Client: The target is a YwqK family antitoxin of a toxin-antitoxin system from an Ignavibacteria bacterium.

Target sequence: MNDQLHRENGPAVELTDGHKKWYLNGKLHRGDGPAVEYVNGSKHWYLNGIRHREDGPAIEYGNGDRLWYLNGELHREDGPAKERANGNKYWYLNGNEIEYDPATWDHRVQESHVENIMND

Starting antibody Fv, numbered sequentially along each chain: VH: QVQLVQSGAEVKKPGASVKLSCKASGYRFGYYLIHWVRQAPGQSLEWLGWIAPLVGKTQYSQKFQDRVTITRDTSARTSYMELSSLRSGDTAVYFCARPSSIARPGIFAYWGKGTLVTVSS VL: DIQMTQSPDSLAVSLGERATINCKSSQSLFSSKNNMNQLAWYQQKPGQPPKVLIYWAYFRESGVPDRFSASGSGTDFTLTISSLQAADVAVYYCHQSLKRPLTFGQGTKVEIK

Consultant: Every structure and binding outcome here is a computational prediction, not a measurement.

Client: What does VH Y31P + VL R100L do in the first trial?

Consultant: It is predicted to impair binding, so the starting design remains the current lead. VH Tyr31, in CDR-H1, packs against the target's Asp106 and hydrogen-bonds to it. Proline keeps the packing and reaches Val109, but has no hydroxyl and constrains the backbone. In CDR-L3, VL position 100 only grazes the target with either residue. Proline is the likelier culprit, though the pairing leaves that unproven.

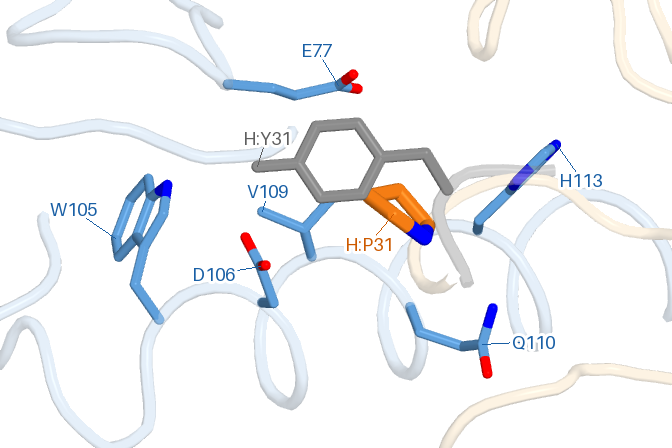
VH Y31P beside the target's Asp106, Val109 and Gln110, with the old side chain gray, the new one orange and target residues blue. Each close-up shows one of several predicted models, with close polar atoms joined by dashes; some don't hold up in repeat predictions, and the text doesn't count them.

Client: How about VH V55I + VH I102V?

Consultant: This pair comes out ahead in the prediction and becomes the current lead. In CDR-H2, VH Ile55 keeps valine's contacts with the target's helical His107 and Gln110, and its extra carbon extends the packing to Glu111. In CDR-H3, the smaller VH Val102 gives up the target's Leu70 but still rests on Glu77 and His113. Nearby, VH Ser101 gains a hydrogen bond to the target's Glu54. Neither substitution can take sole credit.

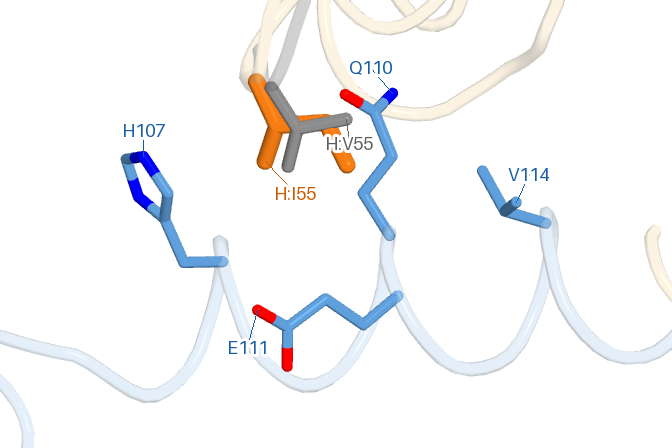
VH V55I with the target's His107, Gln110, Glu111 and Val114.

Client: And VH P105L, in CDR-H3?

Consultant: Predicted affinity is higher, and the leucine joins the current lead. Proline packs only against the target's Ile117, whereas leucine also covers His113, a helical turn away. A longer hydrophobic side chain probably buries more of this face of the helix.

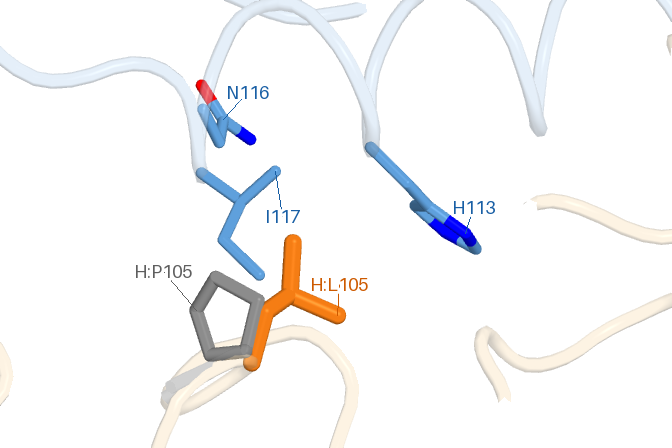
VH P105L with the target's His113, Asn116 and Ile117.

Client: What happens with VL R100S?

Consultant: The prediction is essentially level, so arginine stays. Neither residue makes a steady contact with the target in this comparison, which may be why removing a long, charged side chain matters so little.

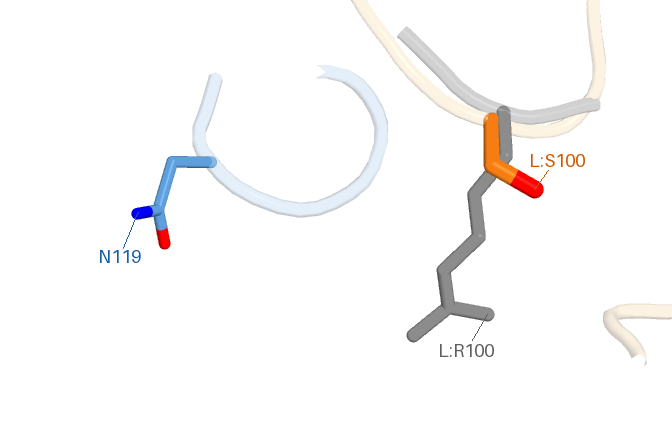
VL R100S near the target's Asn119.

Client: What about VH Y32N, in CDR-H1?

Consultant: It is expected to be a stronger binder and is carried forward. The tyrosine only brushes the target's Gln110, while VH Asn32 hydrogen-bonds to it through the binder's backbone. On either side, VH Tyr31 recovers its contacts with the target's Asp106, and VH Leu33 gains packing on His113. Since the new bond uses the backbone, I infer that the smaller residue helps the loop settle against the helix.

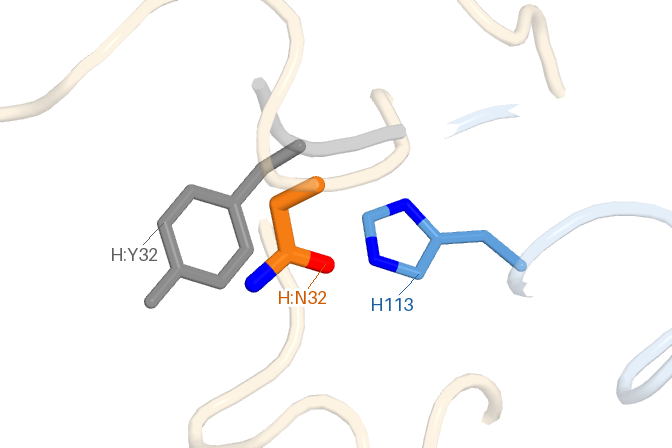
VH Y32N near the target's His113.

Client: How does VH Y31F + VL K33L fare?

Consultant: Predicted affinity is about unchanged, and neither is kept. VH Phe31 preserves tyrosine's packing on the target's Glu77, Asp106 and Val109, but loses the hydrogen bond to Asp106. VL position 33, in CDR-L1, makes only glancing contact either way. The ring seems to matter more than the hydroxyl, unless the two substitutions offset each other.

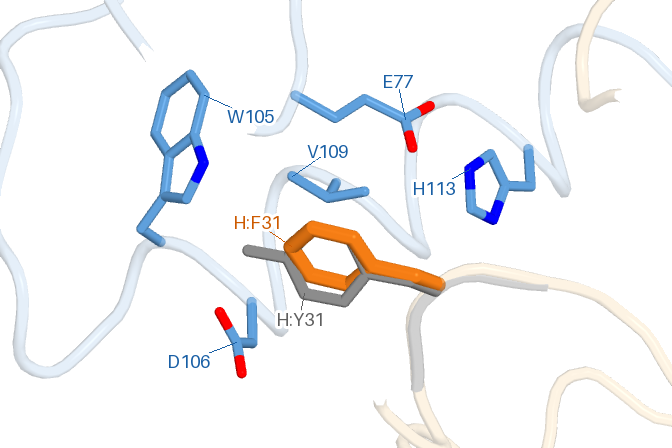
VH Y31F with the target's Glu77, Asp106 and Val109.

Client: What does VH V102Y give?

Consultant: A design that is inferior by the score, so valine stays. Tyrosine keeps the target's His113, leaves Glu77, and spreads onto Leu70, His75 and Ser112, with hydrogen bonds to Asn94 and Asn116. However, VH Tyr31, Ser101 and Ala103 lose their hydrogen bonds to the target's Asp106, Glu54 and Asn71, respectively. The bulky ring may displace its neighbors, costing more than its own contacts return.

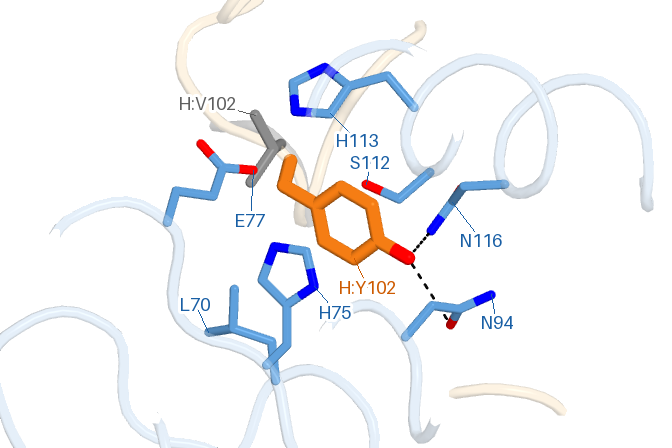
VH V102Y among the target's Leu70, His75, Asn94, His113 and Asn116.

Client: And VH R28K + VH N32Y?

Consultant: That combination comes out behind in the prediction and is dropped. In CDR-H1, VH Lys28 retains arginine's salt bridge to the target's Asp106. Restoring VH Tyr32 removes the backbone hydrogen bond to the target's Gln110, and the neighboring gains at Asp106 and His113 partly unravel. This mirrors the Y32N trial and points to the tyrosine, although a cost from lysine cannot be excluded.

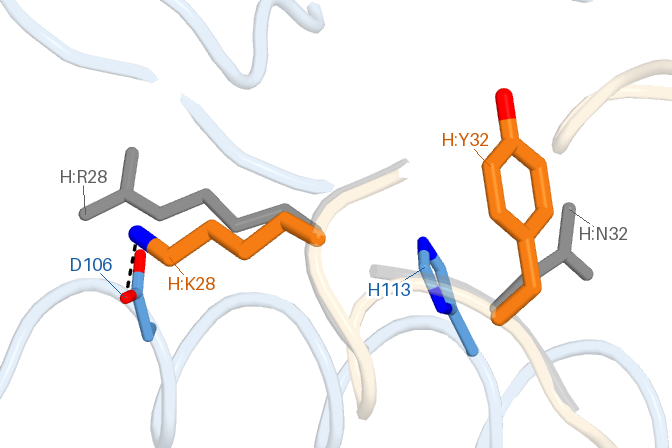
VH R28K + VH N32Y with the target's Asp106 and His113.

Client: What comes of VH A103Q + VL R60N?

Consultant: It is expected to be a much weaker binder, and the current lead stands. VH Ala103, in CDR-H3, hydrogen-bonds through its backbone to the target's Asn71. Glutamine trades that for packing on His52, Glu54 and Leu70. The hydrogen bonds from VH Ser101 to the target's Glu54 and from VL Asn34 to Asn71 also disappear. VL position 60, in CDR-L2, has no steady contact either way, so I suspect glutamine crowds this polar patch, though it is not tested alone.

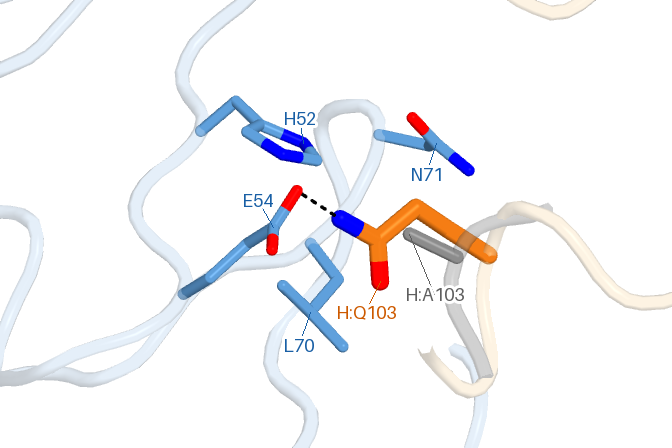
VH A103Q with the target's His52, Glu54, Leu70 and Asn71.

Client: How about VL F59L, in CDR-L2?

Consultant: The two designs are about equal by the score, and phenylalanine is retained. Its ring packs against the target's His29 and Leu47, which leucine only skims. Adjacent VL Tyr58 picks up packing on the target's Leu24 and His29, perhaps making up the difference.

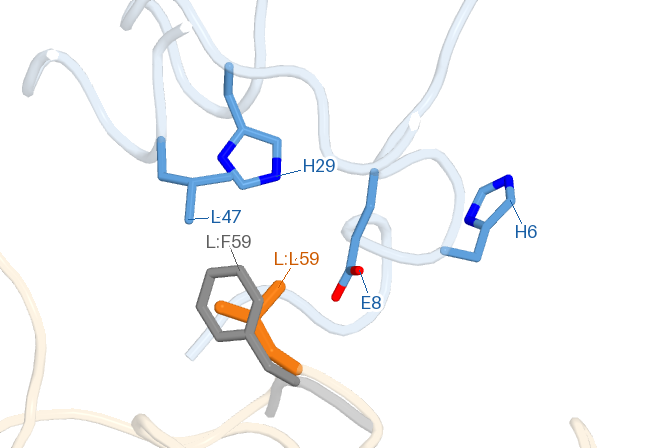
VL F59L near the target's Glu8, His29 and Leu47.

Client: What is the effect of VH P53S, in CDR-H2?

Consultant: No real change in binding is predicted, so proline stays. It makes only slight contact with the target's Gln110, while serine adds a backbone hydrogen bond to that residue. The contacts do not explain why this brings no benefit.

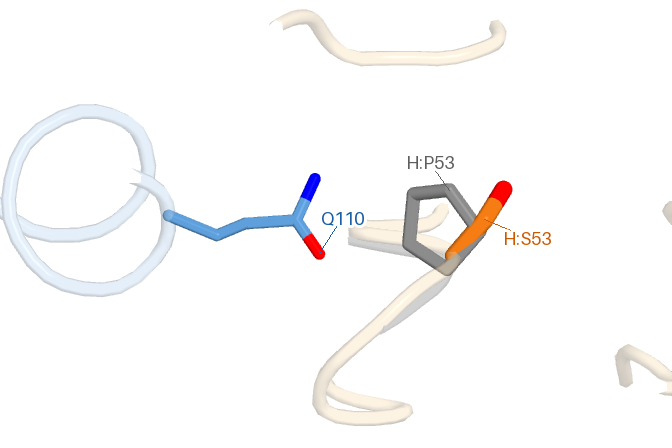
VH P53S beside the target's Gln110.

Client: And VL R100Q?

Consultant: It comes out roughly even in the prediction and is not adopted. In the current lead, VL Arg100 now forms a salt bridge with the target's terminal Asp120. Glutamine instead hydrogen-bonds to the backbone of the target's Ile117. Together with the serine result, this suggests a tolerant position at the edge of the interface.

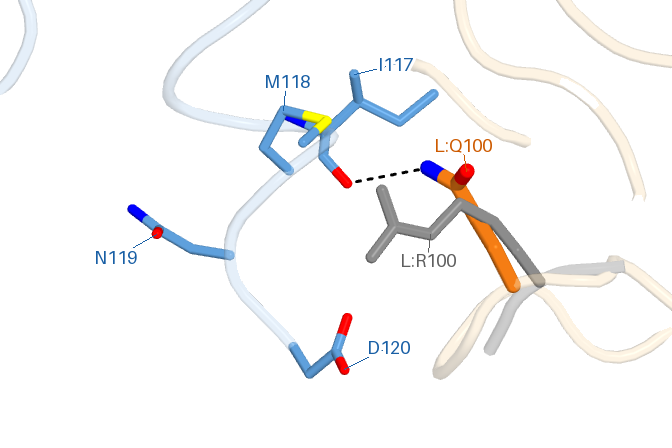
VL R100Q with the target's Ile117, Met118, Asn119 and Asp120.

Client: What does VH I55A do?

Consultant: Predicted affinity is lower, so isoleucine stays. Alanine keeps the backbone hydrogen bond to the target's Gln110 but loses the packing on His107, Gln110 and Glu111. VH Asn32 also loses its bond to the target's Gln110. Side-chain bulk appears useful here, since even polar helix residues offer carbon surfaces to pack against.

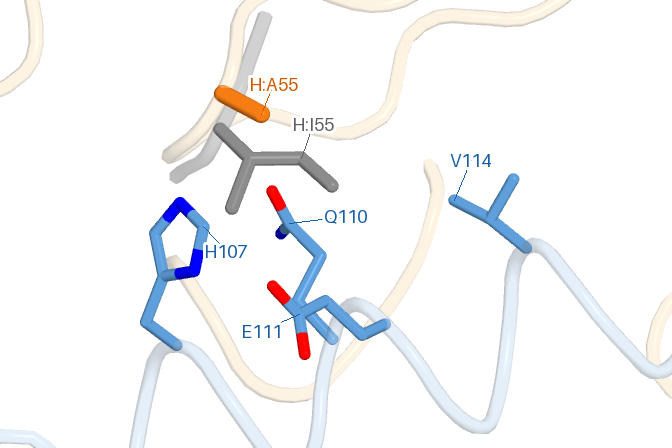
VH I55A with the target's His107, Gln110 and Glu111.

Client: How does VL M36K, in CDR-L1, compare?

Consultant: It is predicted to impair binding, and methionine is kept. VL Met36 packs against the target's Leu47 and Asn48, while lysine holds only Leu47. VL Asn34 also loses its hydrogen bond to the target's Asn71. A charged group probably suits this partly hydrophobic loop surface less well than methionine does.

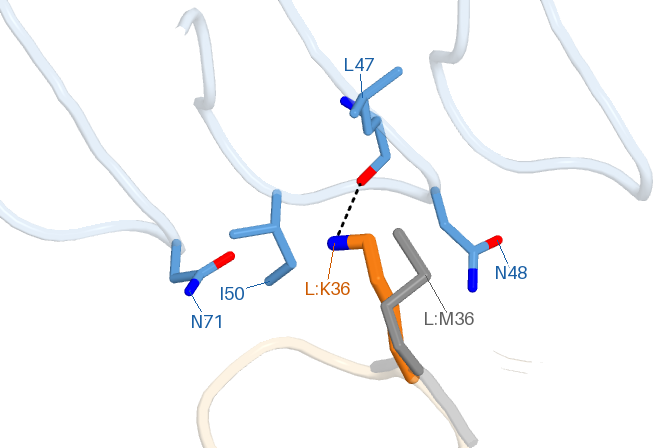
VL M36K with the target's Leu47, Asn48, Ile50 and Asn71.

Client: Which design is best overall?

Consultant: The current lead, which carries VH Y32N + V55I + I102V + P105L with VL unchanged. It is far superior to the start by the score, and its interface is predicted with confidence.

Final sequences: VH: QVQLVQSGAEVKKPGASVKLSCKASGYRFGYNLIHWVRQAPGQSLEWLGWIAPLIGKTQYSQKFQDRVTITRDTSARTSYMELSSLRSGDTAVYFCARPSSVARLGIFAYWGKGTLVTVSS VL: DIQMTQSPDSLAVSLGERATINCKSSQSLFSSKNNMNQLAWYQQKPGQPPKVLIYWAYFRESGVPDRFSASGSGTDFTLTISSLQAADVAVYYCHQSLKRPLTFGQGTKVEIK

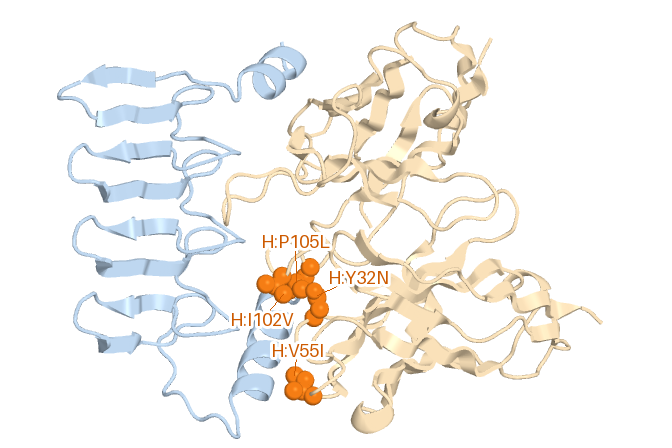
The whole final complex, with the target pale blue, the binder pale orange and the side chains that differ from the start as orange spheres.

Client: What does this target want from a binder?

Consultant: The predictions favor close coverage of its helical surface from Asp106 to Ile117. At the target's Asp106, that means a positive residue at VH 28 and an aromatic ring at VH 31. Its Gln110 takes backbone hydrogen bonds from CDR-H1 and CDR-H2, with asparagine preferred over tyrosine at VH 32. Aliphatic side chains, VH Ile55 and Leu105, pack along the helix, supported by VH Leu33 and Trp50.

Against the target's loops, the predictions favor compact residues at VH 102 and 103, leaving VH Ser101 and Arg104 to engage Glu54, and VH Ala103 and VL Asn34 to bond with Asn71. VL Met36 suits the target's Leu47 and Asn48, while VH 53, VL 59 and VL 100 allow some variation.

They disfavor tyrosine at VH 102, alanine at VH 55 and lysine at VL 36, and probably proline at VH 31 and glutamine at VH 103. Extra contacts appear to be a poor trade when they cost the surrounding hydrogen bonds.